# Mutational analysis of a minibinder against a bacterial PIN domain-containing protein

The target is a bacterial PIN domain-containing protein with the sequence: MNVLLDTNILTRWVNPQDRMHTTAVQALKAIRLAGHVCVLVPQNIFEFWAVATRPLQANGLGLSTEESVLEVDRLALPLFKILLDERGILAQWRKLVEDHQVQGKPTHDARLVAAMLRHRITHLLTFNTGDFTRYTEITIVHPDDVVSGMALGPTGP

The starting minibinder has the sequence: SVKEELEKMLPLIDKYVKEDNPKGAIKVAFDALDFQRKNSGDKSPEAFKIFKKIVKELGKLLSPYA

Computed backbone of the complex, before any changes:
């Protein structure tokens, strides 16, 4: 099955100093070994670049643009599947923000859910599960539940 | 060296691809990626080329319609 990765999976996967780094790596490996596909959309790449190049003191990764290119190049390798945006995302996003009365910064999370719905992706891997509970159309998965074997187990035999 | 360790992984992923063994190929690809990132101070162009080749082999197995 296709599993969309929230951007916070990528930022922790790239940074060995993050407390959740090992969990992010183990979850990604377990998802792939179970026969699932780790999916990204352009929003993930744009948000990753913004965090990657932001200074450490501003909660970024403090990477140079050259270092950030190398990390984005790793995301373009066949370990991940990148699905490009399509024309229907704006209309889907508008429906979500109207239906759920979404305000402020959470509108960016609603855009990610809109992309999922347009691509018929039902599962989101994120460390910030509370940010997505309002979207009952999707299943929200925490990396800890993947690593423990409670979620996203192997697809039959 | 990074190049030498990555070179050892090429025949292994080739074997798993030939055997149609995606689990083995996925493990080798993740091991190569983790090894290359942890040793990113080694900027040998040959080492990076070998790493890219390893992950491309995985793509042959996982994306027959890519």

All structures and effects on binding described here are computed, not measured.

## The contact face of helix 2

The first mutant, F30N+R37S, alters helix 2 of the starting binder, which serves as the initial baseline. F30 lies against target L28, K29, R32 and L79, while R37 touches target W13, V14 and R74 and forms a salt bridge with E71. Computed binding goes down, and no reliable pose emerges. The small polar side chains probably cannot replace the lost packing and charge pairing, although the two effects cannot be separated.

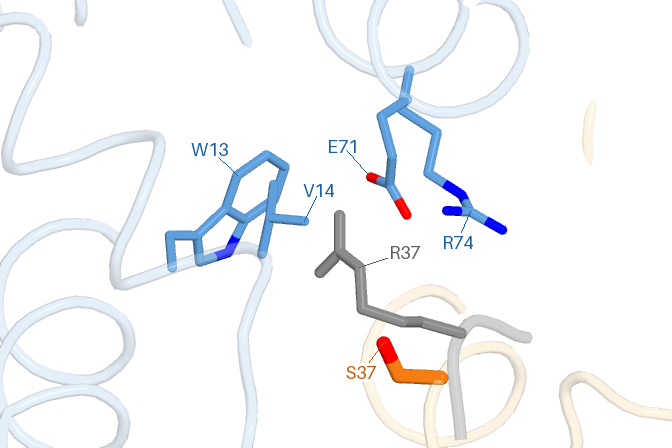
R37S overlaid on the baseline pose, with the old side chain in gray, the new one in orange, and target W13, V14, E71 and R74 in blue. Here and below, any dashes link polar atoms that lie close in one sampled model; the discussion ignores those that don't recur across predictions.

P11A+R37H replaces the same arginine, the partner of target E71, along with a helix 1 proline that has no steady contact. Computed binding again goes down, and the binder cannot be placed with confidence. Histidine, shorter and mostly neutral, may pair less well with the glutamate, but an effect of P11A on the binder's fold is also possible.

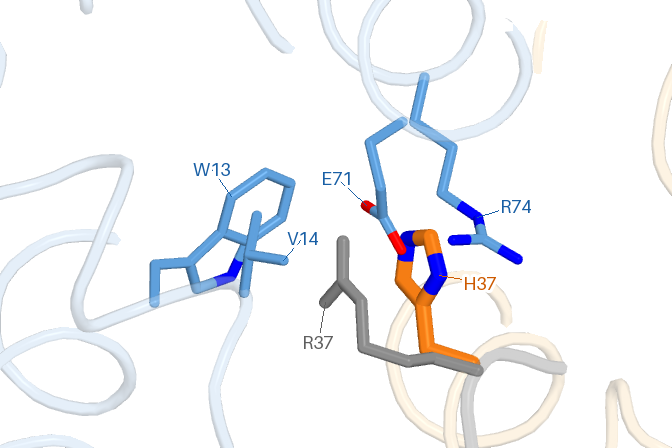
R37H overlaid on the baseline pose, beside target W13, V14, E71 and R74.

P22E+K27E places two glutamates early in helix 2, where P22 has no steady partner and K27 only grazes target L33. Computed binding goes up, and this mutant becomes the baseline. E27 forms a salt bridge with target K29 and rests on target L33, while E22 brushes target R32. Elsewhere, binder R37 gains a hydrogen bond to the backbone of target W13, and binder F48 meets target D73 and R74. Acidic residues plausibly suit this basic patch, though neither mutation is tested alone.

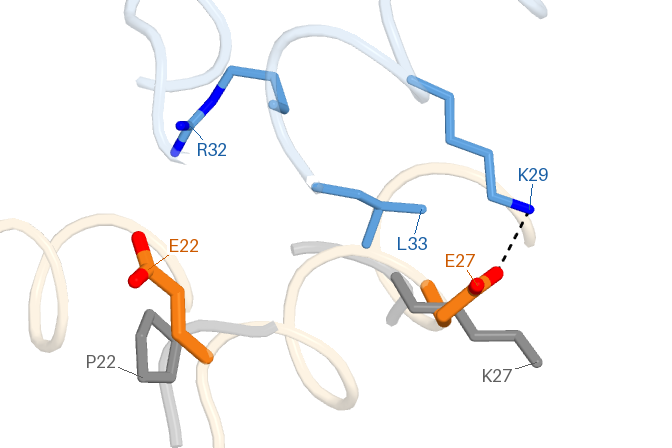
P22E+K27E with target K29, R32 and L33.

In Q36M+R37H, the original glutamine hydrogen-bonds to target R74, and the arginine contacts target W13, V14 and E71. Computed binding is essentially unchanged, so the baseline stays. M36 packs against target R74, while H37 still touches target W13 and V14 and hydrogen-bonds to E71. Losing the salt bridge may be offset by removing a positive charge near target R74. In this background, at least, the arginine is replaceable.

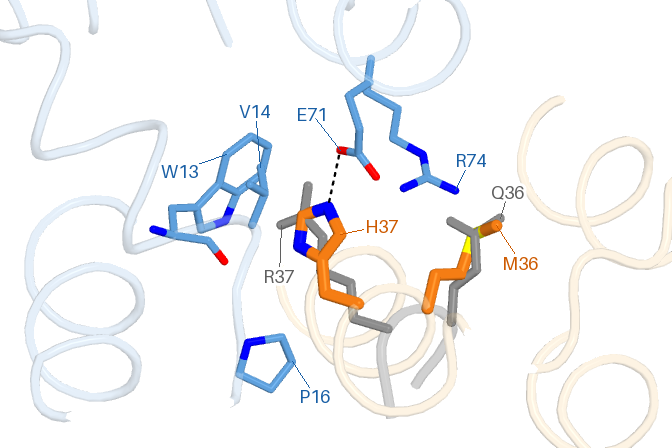
Q36M+R37H with target W13, V14, P16, E71 and R74.

## Helix 3 and its neighbours on helix 2

V55I enlarges a helix 3 valine that sits on target L77, P78 and L79. Computed binding goes down. I55 keeps target L77 and P78 but loses L79, which binder L58 now touches, and binder R37 loses its backbone hydrogen bond. The extra bulk may disturb how the helices settle onto the target.

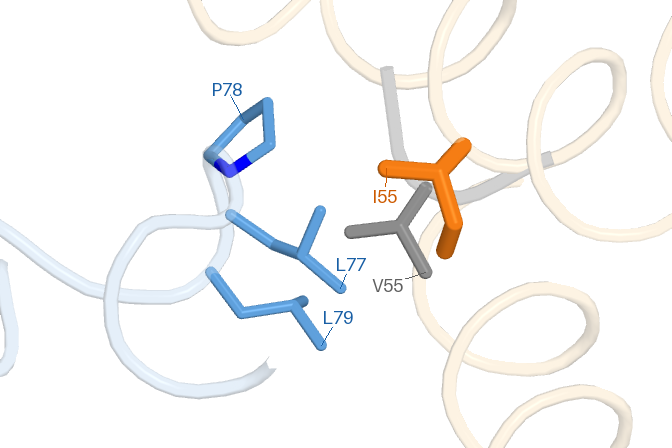
V55I with target L77, P78 and L79.

I26F puts an aromatic ring in helix 2, where isoleucine touches target R32 and L33. The result is a drop in computed binding. F26 contacts target R32 and L79, while binder F30 loses its own contact with L79. The new ring may compete with its neighbour for the same surface, a cost that new salt bridges from binder E22 and D31 apparently do not repay.

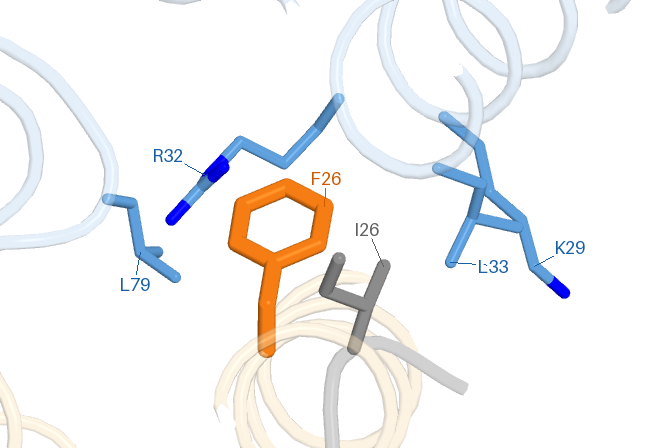
I26F with target K29, R32, L33 and L79.

F48A removes a helix 3 ring that lies on target L70, D73 and R74. Computed binding holds about level, and the mutation is not kept. A48 has no steady contact, but the pose shifts: binder A29 reaches target L79, binder F30 meets target W13, and binder D31 pairs with target K29. These gains along helix 2 may compensate for the missing ring.

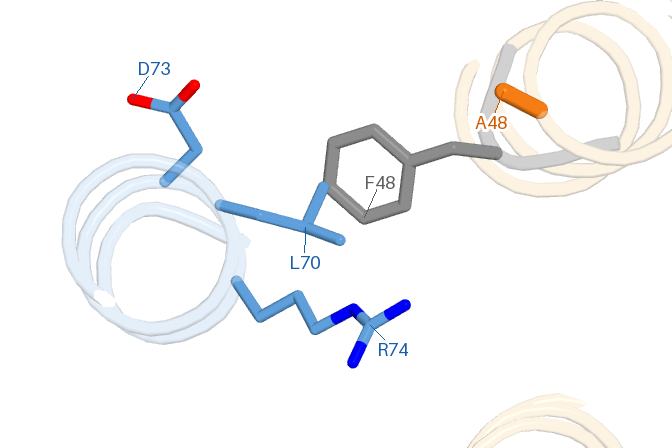
F48A with target L70, D73 and R74.

Q36Y exchanges the helix 2 glutamine, hydrogen-bonded to target R74, for tyrosine. Computed binding goes down. Y36 leans on that arginine without the hydrogen bond, the pose moves, and binder F48 leaves target D73 and R74. Since flexible methionine is tolerated here alongside R37H, the rigid ring is a likelier cause than the lost hydrogen bond alone.

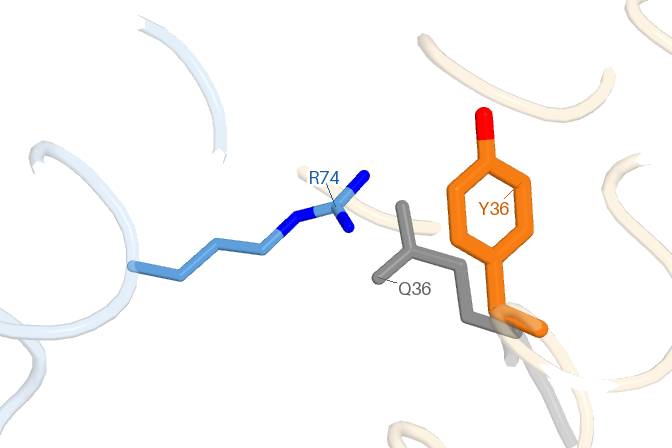
Q36Y with target R74.

K52R keeps the charge of a helix 3 lysine that touches target L77. This mutant's computed binding goes down. R52 retains that contact and adds a salt bridge to target D73, but binder Q36 loses its hydrogen bond to target R74. With further packing gained elsewhere, the contacts do not clearly explain the decline.

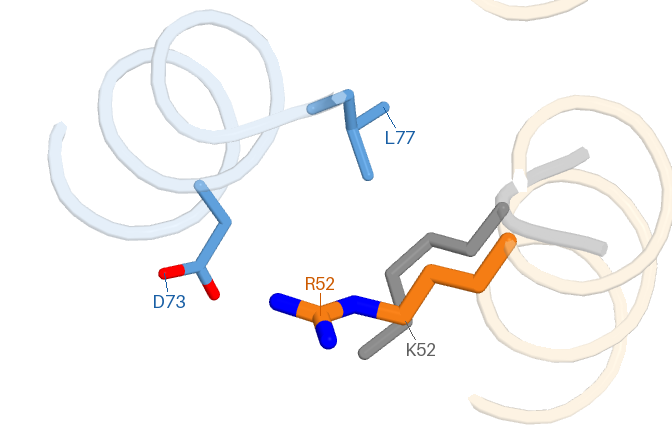
K52R with target D73 and L77.

## Side chains facing the target's basic residues and leucines

E22Y+Q36W introduces aromatic residues toward both ends of helix 2, where E22 lightly touches target R32 and Q36 hydrogen-bonds to target R74. Computed binding goes down sharply, with no dependable pose. Crowding by tryptophan would agree with the result for Q36Y, but removing an acid near the basic patch may also contribute.

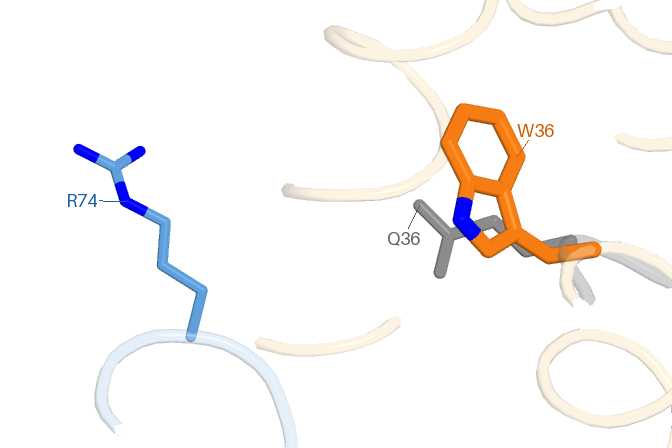
Q36W with target R74.

E27D+V55L shortens the glutamate that contacts target K29 and L33, and enlarges the valine on target L77, P78 and L79. Computed binding goes down, and the binder's placement becomes uncertain. Aspartate may reach the lysine less easily, and leucine may fit poorly, as isoleucine seems to. Either could account for the loss.

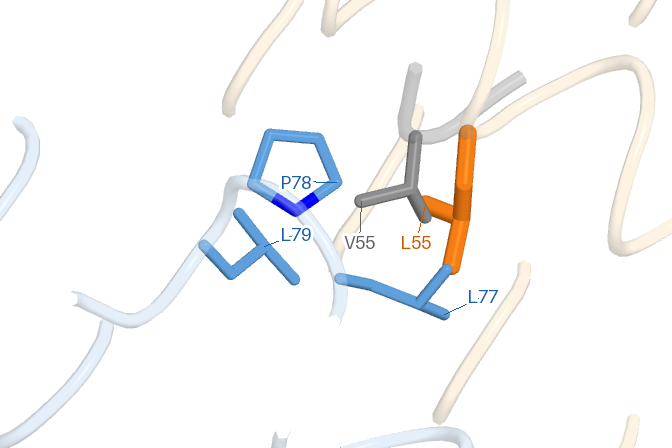
V55L with target L77, P78 and L79.

F30K substitutes lysine for the ring lodged among target L28, K29, R32 and L79. A steep fall in computed binding follows, and no convincing complex is predicted. This single mutation shows the sensitivity of position 30. Lysine probably both forfeits hydrophobic packing and brings a positive charge close to target K29 and R32.

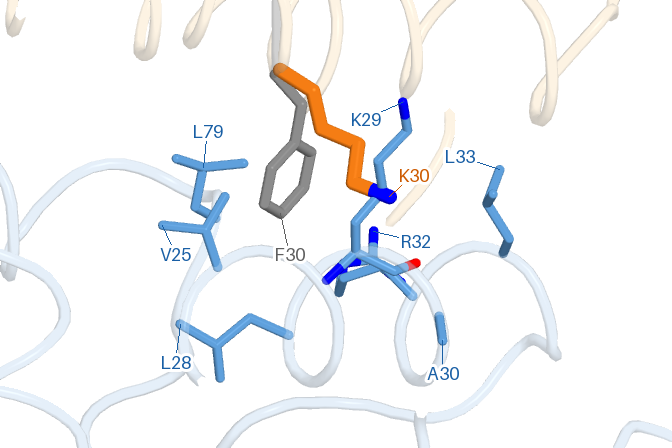
F30K overlaid on the baseline pose, among target residues including L28, K29, R32 and L79.

D20N+K52N neutralizes a loop aspartate with no steady partner and the lysine that touches target L77. Computed binding stays about the same, and the baseline is retained. Neither asparagine holds a contact, while other contacts are traded across the interface. Both original side chains appear dispensable, at least when replaced together.

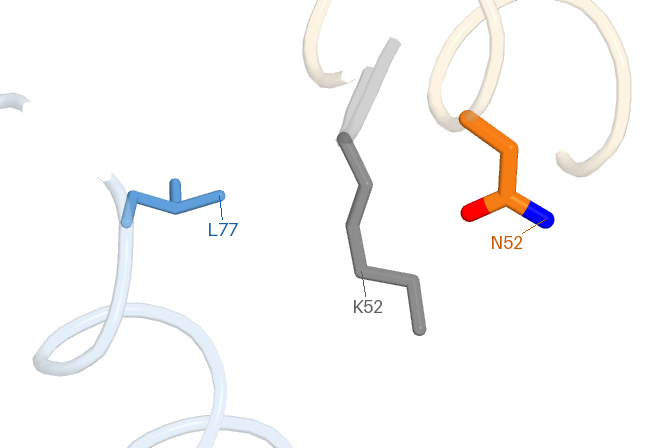
K52N with target L77.

F30L+L33M changes two hydrophobic residues of helix 2: F30, on target L28, K29, R32 and L79, and the binder's own L33, on target W13. Computed binding goes down, leaving no trustworthy pose. Hydrophobicity alone seems insufficient on this face. The broad, flat shape of phenylalanine may matter, although the methionine could also be responsible.

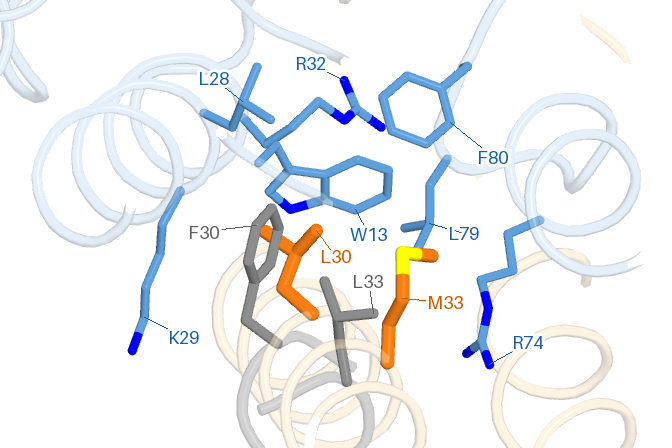
F30L+L33M among target residues including W13, L28, K29, R32 and L79.

K23F replaces a lysine early in helix 2 that rests against target L33. Computed binding goes down, and the pose is too uncertain for new contacts to be assigned. A ring might seem a natural partner for leucine, but the slender, flexible lysine chain may fit this edge better.

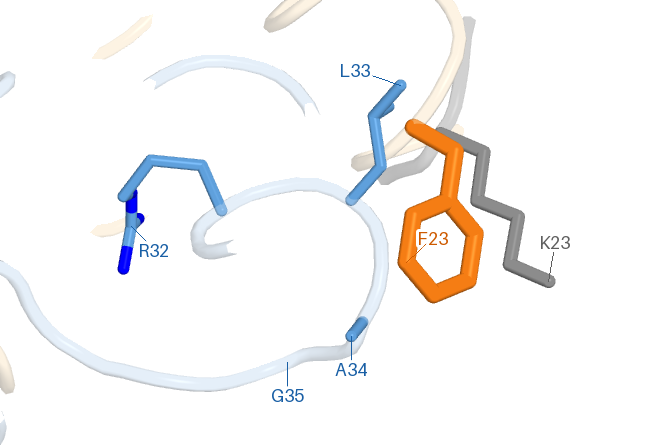
K23F with target R32, L33, A34 and G35.

I26R+F30E puts charges in place of I26, which touches target R32 and L33, and F30, which touches target L28, K29, R32 and L79. Computed binding goes down by a wide margin, and no reliable pose is found. The mutations are confounded, but together with F30K they suggest that this patch needs nonpolar cover, despite the basic residues lining it.

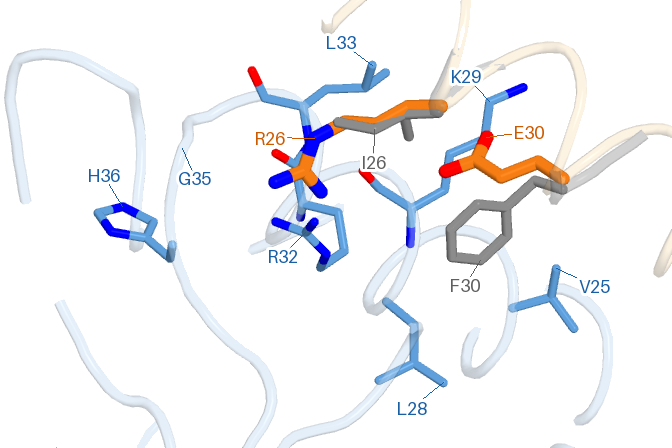
I26R+F30E overlaid on the baseline pose, near target residues including L28, K29, R32 and L33.

## The connecting loop and its flanking helices

K43R lies in the loop between helices 2 and 3, where lysine forms a salt bridge with target E67. Computed binding goes up, and K43R joins P22E+K27E in the baseline. In this model, R43 packs against target L63 in place of the salt bridge. Its longer reach and flat guanidinium group may suit that surface, though the exchange of contacts does not by itself explain the gain.

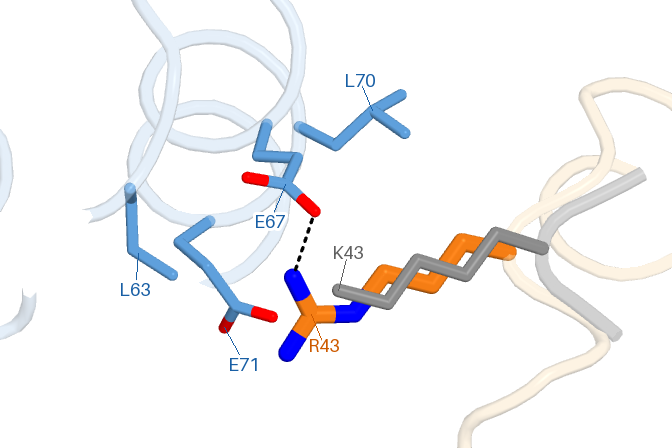
K43R with target L63, E67, L70 and E71.

E27W replaces the helix 2 glutamate that lies against target K29 and L33 and pairs with the lysine's charge. Computed binding goes down markedly. W27 touches both residues but cannot form the salt bridge. Binder D31 now pairs with target K29, apparently without making up the loss, which suggests that position 27 needs its charge, tolerates bulk poorly, or both.

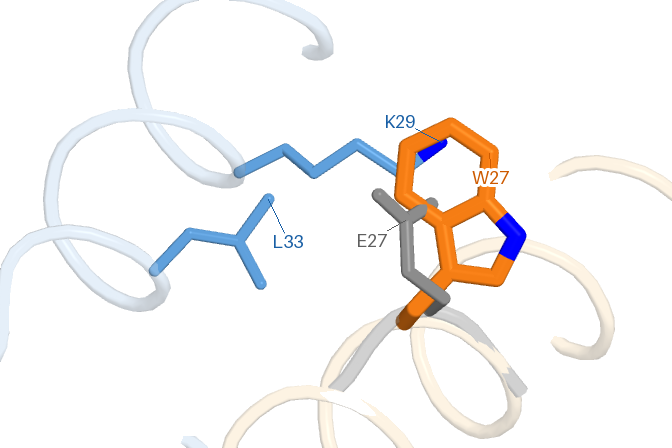
E27W with target K29 and L33.

V55D introduces an acid into helix 3, where valine sits on target L77, P78 and L79. Computed binding goes up strongly, and the mutant becomes the baseline. The pose shifts, with D55 lying against target R74 and forming a salt bridge to it. Binder K23 gains a hydrogen bond to the backbone of target L33, binder I26 moves from target L33 to L79, and binder F30 reaches target W13, although binder R37 loses its backbone hydrogen bond. Unlike a larger hydrophobic residue, aspartate offers target R74 a countercharge, which probably favors the new arrangement.

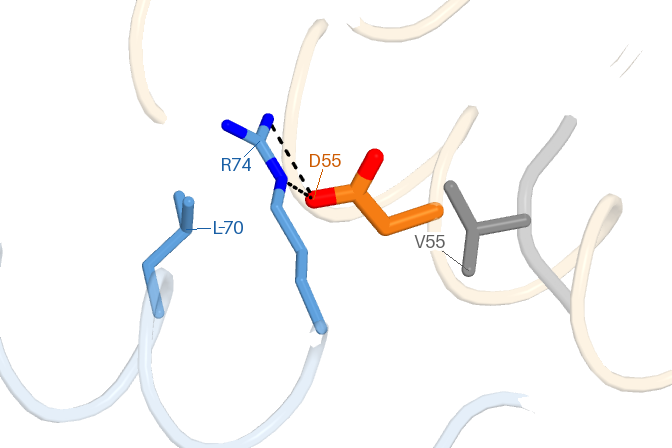
V55D with target L70 and R74, the earlier binder overlaid on the mutant's pose.

## The interface as a whole

The best design is P22E+K27E+K43R+V55D. Its interface is predicted with confidence, and its computed binding is far above that of the starting design.

Its sequence is: SVKEELEKMLPLIDKYVKEDNEKGAIEVAFDALDFQRKNSGDRSPEAFKIFKKIDKELGKLLSPYA

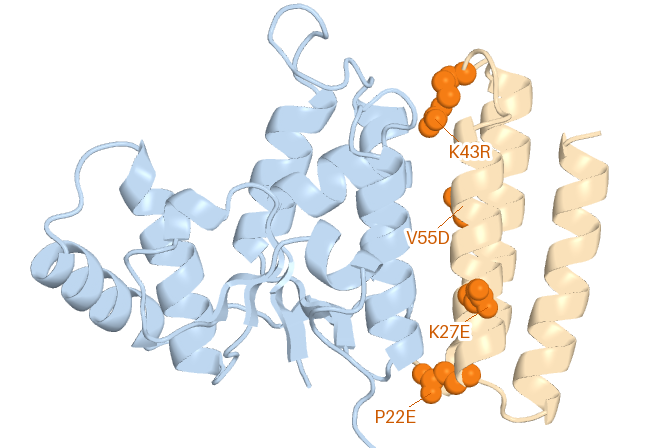
The final complex, with the target in pale blue, the binder in pale orange, and side chains that differ from the start as orange spheres.

The predictions favor a binder whose helix 2 presents a closely fitted hydrophobic centre. Phenylalanine at position 30 covers target W13, L28, K29, R32 and L79, flanked by the binder's aliphatic I26 and L33. Around this centre they favor acids facing the target's basic residues: binder E27 with target K29, and binder D55 with target R74, the source of the largest computed gain. Binder E22 and D31 also pair with target R32 and K29, respectively, though their individual value is untested.

At the edges, the favored side chains are long and polar: lysine at position 23 against target L33, glutamine at 36 toward target R74, arginine at 37 beside target W13 and E71, and arginine at 43, which pairs with target E67 in the final pose. Positions 48 and 52 tolerate smaller residues in the background tested. The predictions argue against charge at position 30, aromatic rings at 23, 26, 27 or 36, arginine at 52, and larger hydrophobic residues at 55.